User: The target is a HepT-like ribonuclease domain-containing protein from the Terrabacteria group: MSRRSQESYLWDIADSCRAILEFTQGRSFSDYKEDRMLRRAVERELSIVGEAVSQAARRFPEMEQYIGDVRQIVGFRNRIIHAYADVDPAIIWGIVRNEVPPLLEMAEALLGERP

The starting antibody Fv, numbered sequentially along each chain, is: VH: DVQLQESGPSLVKPSQTLSLTCSVTGDSVEFGAWSWIRKFPGNRLEYMGYVFLLDITEYNPSLKSRISITRDTSKNQYYLDLNSVTTEDTATYYCANKHGYYWGQGTLVTVSA VL: DIVLTQSPATLSVTPGNSVSLSCRASQSVSVALHWYQQKSHESPRLLIKYARLRHSGIPSRFRGRGRGTRFRLSINSVETEDFGMYFCQQSVSSPLTFGGGTKLEIK

A model of the two together, with the target as the first chain:
Amino acid sequence: MSRRSQESYLWDIADSCRAILEFTQGRSFSDYKEDRMLRRAVERELSIVGEAVSQAARRFPEMEQYIGDVRQIVGFRNRIIHAYADVDPAIIWGIVRNEVPPLLEMAEALLGERP
Amino acid sequence: DVQLQESGPSLVKPSQTLSLTCSVTGDSVEFGAWSWIRKFPGNRLEYMGYVFLLDITEYNPSLKSRISITRDTSKNQYYLDLNSVTTEDTATYYCANKHGYYWGQGTLVTVSA
Amino acid sequence: DIVLTQSPATLSVTPGNSVSLSCRASQSVSVALHWYQQKSHESPRLLIKYARLRHSGIPSRFRGRGRGTRFRLSINSVETEDFGMYFCQQSVSSPLTFGGGTKLEIK
Repeated sequence: MSRRSQESYLWDIADSCRAILEFTQGRSFSDYKEDRMLRRAVERELSIVGEAVSQAARRFPEMEQYIGDVRQIVGFRNRIIHAYADVDPAIIWGIVRNEVPPLLEMAEALLGERP
Repeated sequence: DVQLQESGPSLVKPSQTLSLTCSVTGDSVEFGAWSWIRKFPGNRLEYMGYVFLLDITEYNPSLKSRISITRDTSKNQYYLDLNSVTTEDTATYYCANKHGYYWGQGTLVTVSA
Repeated sequence: DIVLTQSPATLSVTPGNSVSLSCRASQSVSVALHWYQQKSHESPRLLIKYARLRHSGIPSRFRGRGRGTRFRLSINSVETEDFGMYFCQQSVSSPLTFGGGTKLEIK
């Protein structure tokens, strides 16, 4: 009935980014590589982030200006959805360390945010 | 602590290739996005580009086919190659991570005959 | 390319006074506008990310605001260590671009 607002997409993006950072807090790449449950949890949250980013960018022109910064995350979501085998843990770890924190910061800044 | 350090020649002749190395300690170049930025005389900054996962690169279009940014994970280094330099490429060159959290101290490269 | 225009080019201030630096974008950059400080003979230092978030270790006297095309960096009660160059940078569109800078100098 109601359309999803830009704030609703940003909330989902922020929520999943926070979850990823919480799941990986204090972990090394070796820890991540060896923990299958952790890998599946992070992969699921990144897929949620990628879908929300993709939909928000299509529906809200302001988010389209951000496409270049999050293109890698959206491309990753597409690879997860279409892959038959495990995604390379190093690729995911790079995204978690390099792109998730800035994406969360951007989402919080757009929400007009709380600490 | 993440630390970056540029190294390479301080003088390059026109038409040659400018090659710089950034040595990284405290983090792995495998997992980051690693960039080159230069500062021209007169305080103008230019973001040259970066290298990311799977050797994906993003280059400033003004540098097109002249620029190459690569990495070597076994040495924990990444590199700038800028072909066919002119005196207009004289600048201080910085390595930095993509988001600007960590910077090298910069190295002045003069292009002169 | 997105052009970032900083004003004023030079700002003279007596320590203890407050200042505000301006950055204007040629098209909307949303909140993807960041501020750097560069002192003589030093590398750039990230101050503010995403228009208003202070980077780790940055004193609370530095405050950013803005959205879209107009951004400001405020420095409350300028200290002698604050003099130098200030640059804004956008990260919404490739190529990433910097403003021309504002020189903050002692009056």

All structures and outcomes here are computed predictions, unverified by measurement.

Is the variant with VH L54Y and VL S30K affinity-enhancing, affinity-reducing or neutral?

Reply: Strongly affinity-reducing, by prediction. Originally, VH Leu54 rests against target Ile91 and VL Ser30 grazes target Leu110. Both replacements add bulk, but the variant cannot be placed reliably, so the cause is unclear. The starting design remains the current lead.

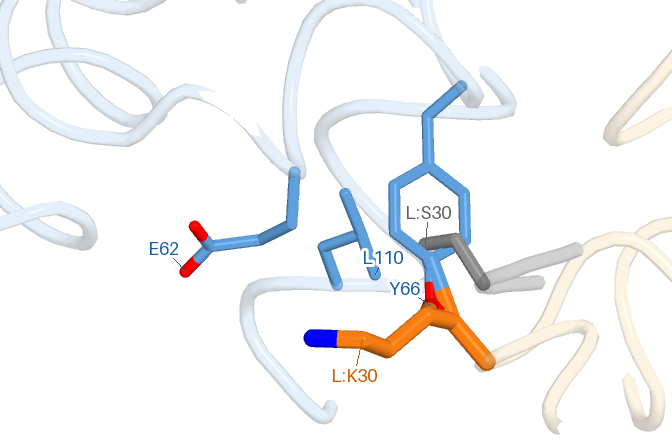
VL S30K is shown with the old side chain gray, the new one orange, and target Glu62, Tyr66 and Leu110 blue. Each close-up shows one of several predicted models, with close polar atoms joined by dashes; the text follows the consensus of the predictions, so the two can differ.

User: Should I worry that VH K98Q with VL V92L might wreck binding?

Reply: No, predicted binding improves, and this becomes the current lead. In CDR-H3, glutamine gives up lysine's salt bridge to target Glu99. In CDR-L3, leucine trades valine's packing against target Gln65 for glancing contact with Gly68, Asp69 and Gln72. These lighter contacts do not explain the gain.

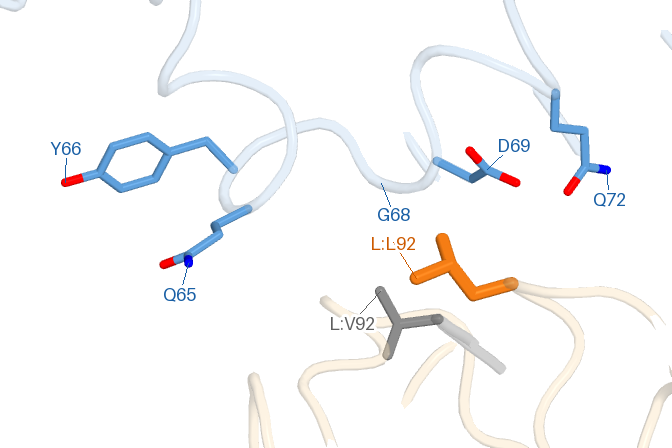
VL V92L is shown with target Gln65, Gly68, Asp69 and Gln72.

User: Is VH Y50R with VH L53I harmful or helpful?

Reply: Very harmful in the model, which finds no dependable binding arrangement. In the current lead's CDR-H2, Tyr50 has no steady target contact, while Leu53 lies against target Ile91 and Gly94. Either the added charge or isoleucine's different branching might disturb the loop. Neither replacement is kept.

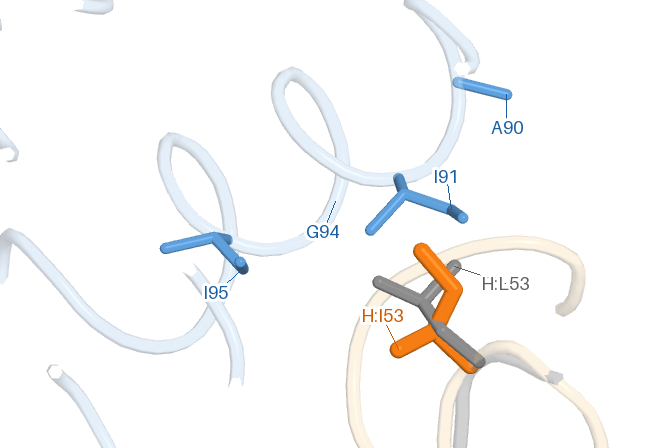
VH L53I is overlaid on the earlier pose, beside target Ile91 and Gly94.

User: Are VH F31V and VL L53Q likely to reinforce the interaction?

Reply: No, they likely undermine it, and both are dropped. VH Phe31 in CDR-H1 nestles against target Phe29, Ala90, Trp93 and Gly94, whereas valine meets Ile91, Gly94 and Ile95. The binder shifts, and VH Asp27 loses its salt bridge to target Arg97. VL Gln53 keeps leucine's packing against target Glu105 and adds a hydrogen bond to its backbone, so lost aromatic packing seems the likelier cause.

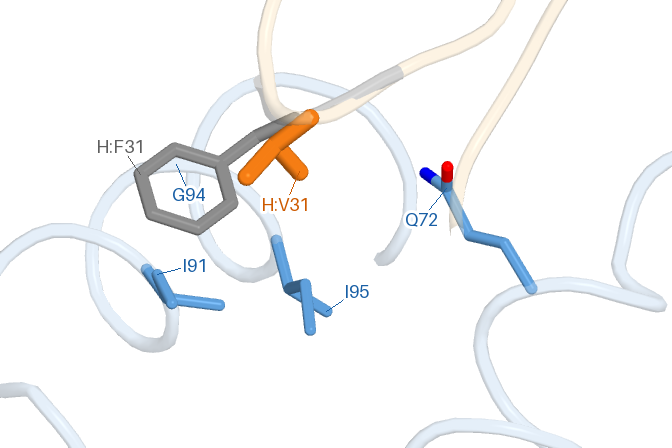
VH F31V is shown near target Ile91, Gly94 and Ile95, with the old binder laid onto the new pose.

User: After VH G32Q and VL R52S, does binding go down?

Reply: No, it is predicted to go up, making this the current lead. VH position 32 only brushes target Asn98, before and after. In CDR-L2, serine gives up arginine's packing and salt bridge with target Glu113, just skimming Ala109 and Arg114. VH Phe31 gains packing against target Arg97, which may contribute.

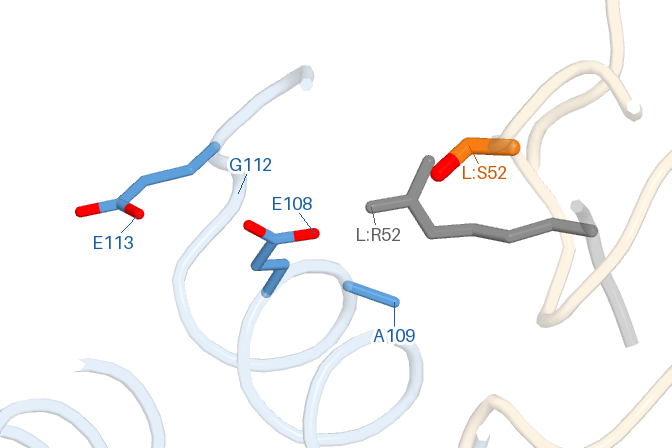
VL R52S is shown with target Ala109, Gly112 and Glu113.

User: Does the variant with VL V31H and VL K49H hold on more tightly?

Reply: Seemingly not; its modelled grip loosens, so the current lead stands. VL His31 keeps valine's contact with target Leu110 but loses Ala109. In the framework, VL His49 still touches target Glu105 but lacks lysine's salt bridge, as expected for a mostly uncharged side chain. VL Tyr50 also loses target Pro102.

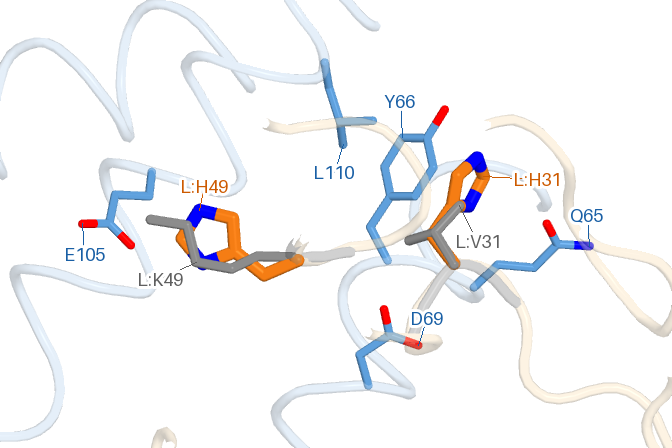
VL V31H and K49H are shown near target Glu105 and Leu110, with the old binder laid onto the new pose.

User: How would you classify VL V31L with VL L53Y?

Reply: Neutral for predicted affinity, and not carried forward. VL Leu31 likewise keeps target Leu110 and loses Ala109, while VL Tyr53 extends packing from target Glu105 to Glu108. CDR-H3 gains packing too, but VL Lys49 loses its salt bridge. The gains and losses may cancel.

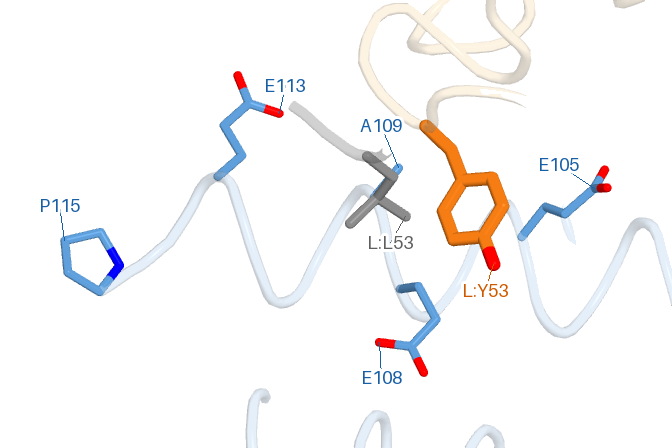
VL L53Y is shown with target Glu105 and Glu108.

User: Should I worry about combining VH F31S, L53I and Y101K with VL Y50I?

Reply: Yes, binding is predicted to worsen sharply, with no trustworthy pose. In the current lead, which stays, VH Tyr101 hydrogen-bonds to target Glu105, and VL Tyr50 covers target Pro102, Glu105 and Met106. Removing these rings along with VH Phe31, while reshaping VH Leu53, plausibly strips away too much packing.

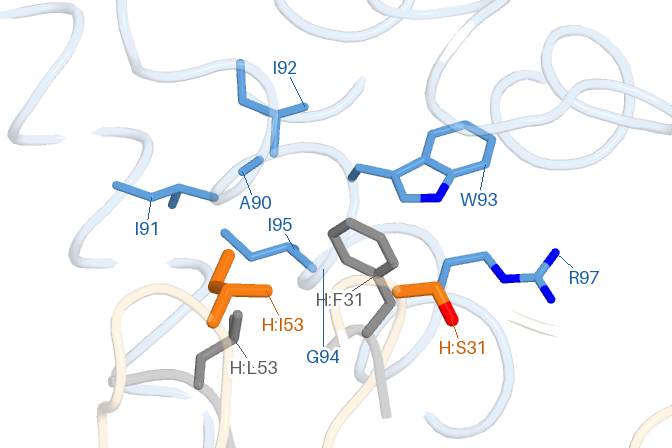
VH F31S and L53I are shown with target Ala90, Ile91, Trp93 and Gly94.

User: Is VH F31R with VL L92Y harmful or helpful?

Reply: Predicted to be very harmful, so both are discarded. In the current lead, VL Leu92 now sits against target Gln65 and Tyr66, and VH Phe31 occupies its largely nonpolar patch. Arginine may suit that patch poorly, especially beside target Arg97, but the variant's placement is too uncertain to tell.

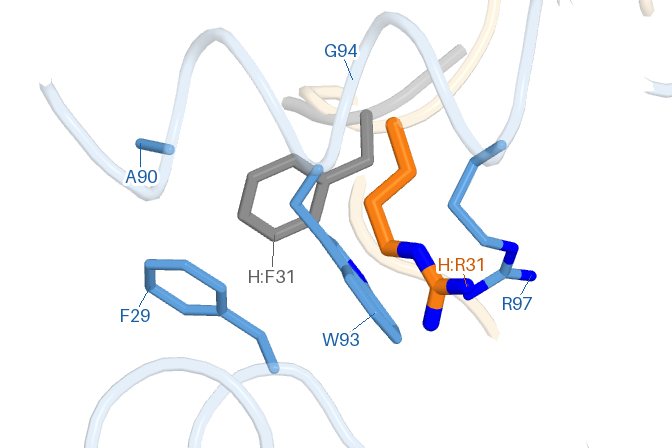
VH F31R is overlaid on the earlier pose, beside target Phe29, Trp93 and Arg97.

User: Are VH A33S and I56D with VL S91T and L96S likely to reinforce the interaction?

Reply: Yes, it is likely reinforced, and this becomes the current lead. Where VH Ile56 grazes target Gln72, aspartate forms a salt bridge with target Arg71. VH Ser33 preserves a backbone hydrogen bond to target Asn98. In CDR-L3, Thr91 newly brushes target Asp69, while VL position 96 still makes no steady contact. Elsewhere, VL Ser30 and Val31 gain hydrogen bonds to target Glu62 and Tyr66 respectively, and VH Gln98 loses one to target Asn98. No single replacement can take the credit.

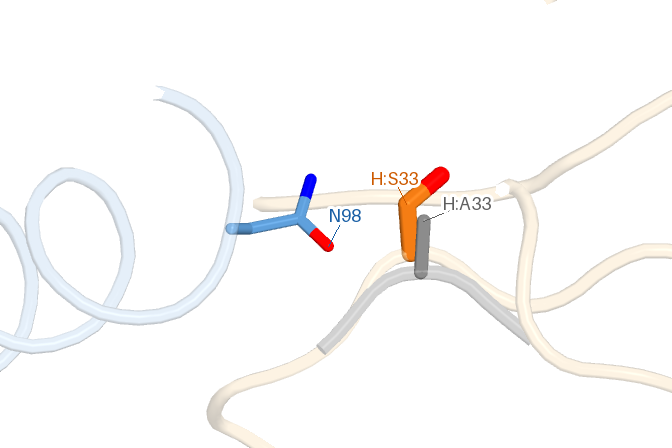
VH A33S is shown with target Asn98.

User: After VH F31L and S33T with VL S30D and A32P, does binding go down?

Reply: Yes, predicted binding falls steeply and no reliable pose emerges, so the current lead stays. There, VH Phe31 and Ser33 engage target Trp93 and Asn98 respectively, VL Ser30 hydrogen-bonds to target Glu62 and Tyr66, and the VL Ala32 backbone bonds to that tyrosine. Aspartate could repel the glutamate, and proline cannot donate a backbone hydrogen bond.

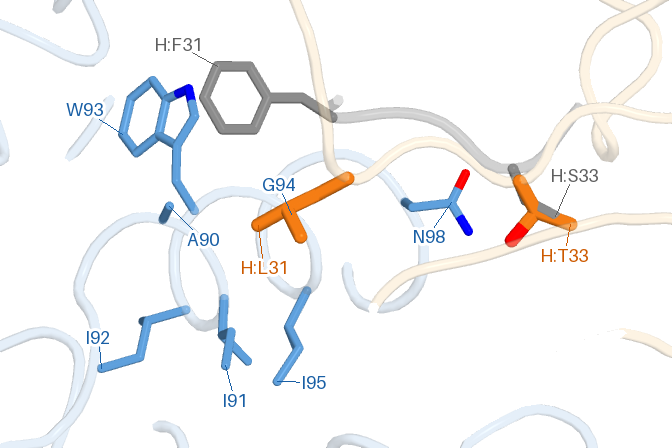
VH F31L and S33T are overlaid on the earlier pose, beside target Ala90, Trp93 and Asn98.

User: Does the variant with VH F31L and L54F hold on more tightly?

Reply: Seemingly not; its computed grip loosens greatly, and it is set aside. VH Leu31 contacts target Ala90, Gly94 and Asn98 but misses the rings of Phe29 and Trp93. VH Phe54 keeps target Ile91 and adds Arg79, while VH Ser33 and Asp56 lose their polar links. Being hydrophobic may not suffice at VH position 31.

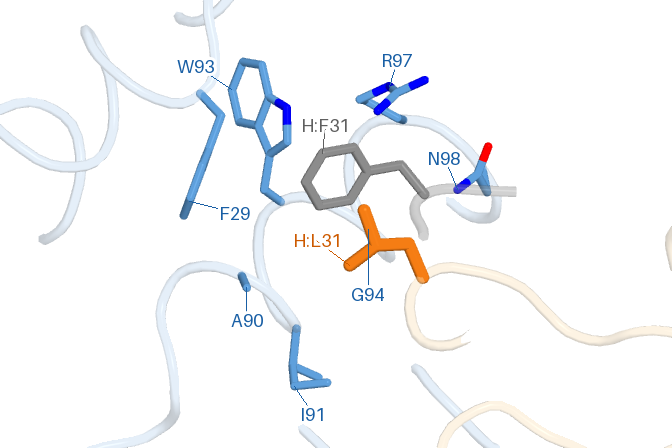
VH F31L is shown with target Phe29, Ala90, Trp93 and Asn98.

User: How would you classify VH F31I, S33G and L53Y with VL S30R?

Reply: Strongly affinity-reducing in the prediction, so none is kept. The binder shifts: VH Ile31 packs only against target Gly94, VH Gly33 loses the bond to target Asn98, and VH Tyr53 leaves target Ile91 and Gly94 for Gln72 and Phe76. VL Arg30 reaches target Gln6 and Glu113, apparently poor compensation for CDR-L1's lost bonds to target Glu62 and Tyr66.

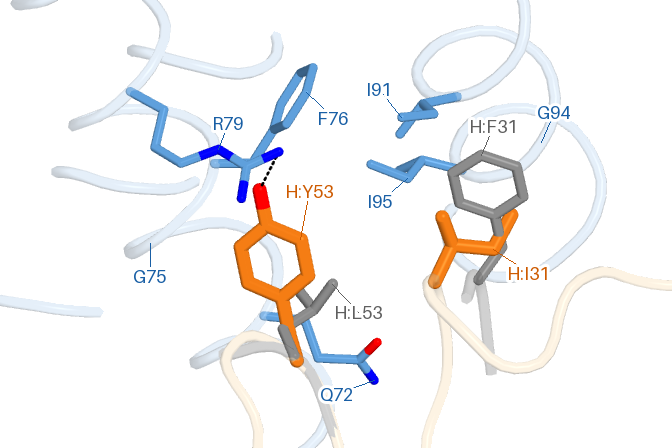
VH F31I and L53Y are shown near target Gln72, Phe76 and Gly94, with the old binder laid onto the new pose.

User: Should I worry that VH L53W with VL S52N might wreck binding?

Reply: No, predicted binding is about the same, and the current lead stays. VH Trp53 keeps target Ile91 and Gly94 and adds Gln72, Ile95 and Asn98. VL Asn52 hydrogen-bonds to target Glu113 and the backbone of Ala109, a residue serine only skims. Losing the VH Asp56 salt bridge may offset these gains.

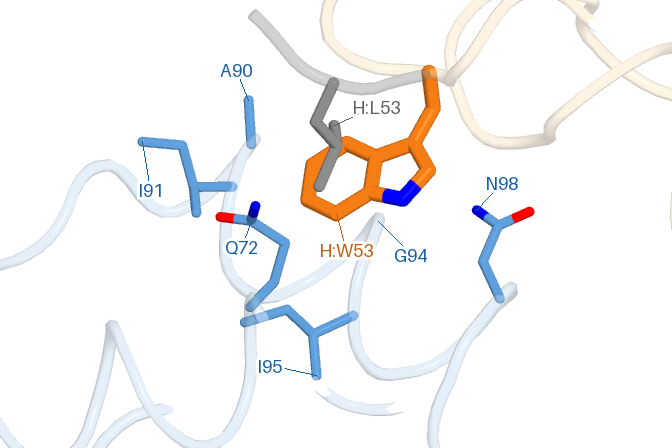
VH L53W is shown with target Gln72, Ile91, Gly94, Ile95 and Asn98.

User: Is VH S33V with VL L92Y harmful or helpful?

Reply: Very harmful, as modelled, and neither is kept. VH Val33 retains the backbone bond to target Asn98 and adds packing, but VL Tyr92 leaves target Gln65 and Tyr66 for Gly68. The binder shifts, losing the VH Asp56 salt bridge and VL Ser30's bond to target Glu62. Tyrosine may be too bulky here, though it is never tried alone.

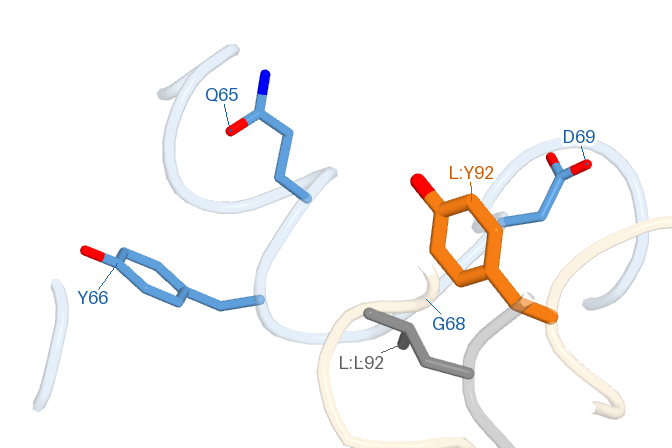
VL L92Y is shown with target Gln65, Tyr66 and Gly68.

User: Which design is best overall, and what does this target want?

Reply: The best carries VH G32Q, A33S, I56D and K98Q with VL R52S, S91T, V92L and L96S. Its predicted binding is far better than the starting design's, with a confidently modelled interface: VH: DVQLQESGPSLVKPSQTLSLTCSVTGDSVEFQSWSWIRKFPGNRLEYMGYVFLLDDTEYNPSLKSRISITRDTSKNQYYLDLNSVTTEDTATYYCANQHGYYWGQGTLVTVSA VL: DIVLTQSPATLSVTPGNSVSLSCRASQSVSVALHWYQQKSHESPRLLIKYASLRHSGIPSRFRGRGRGTRFRLSINSVETEDFGMYFCQQTLSSPSTFGGGTKLEIK

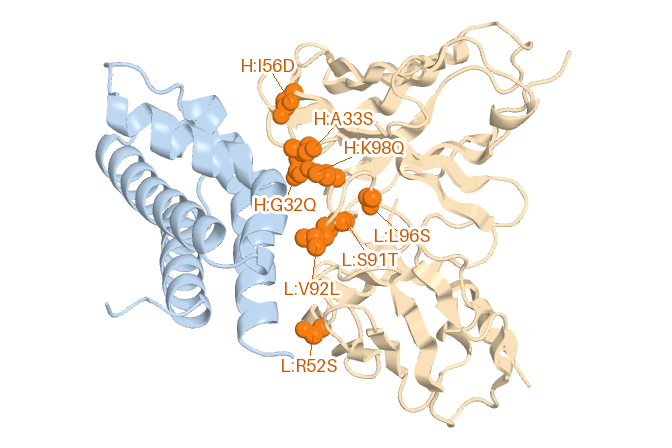
The final complex shows the target pale blue, the binder pale orange, and side chains that differ from the start as orange spheres.

On VH, the predictions favor phenylalanine at 31 against target Phe29, Ala90 and Trp93, hydrophobic residues at 53 and 54 against target Ile91, and hydrogen bonds from Ser33 and His99 to target Asn98. Acidic side chains meet the arginines: VH Asp27 pairs with target Arg97, and VH Asp56 and Glu58 with target Arg71.

On VL, they favor small Ser30 and Ala32 and medium-sized Leu92 around target Tyr66, with aliphatic Val31 against target Leu110. Target Glu105 is surrounded by VL Lys49, Tyr50 and Leu53 and VH Tyr101.

They argue against replacing VH Phe31, putting isoleucine at VH 53, charging VL 30 or placing tyrosine at VL 92. Every such variant fares worse, although each carries other replacements, so the individual blame remains an inference.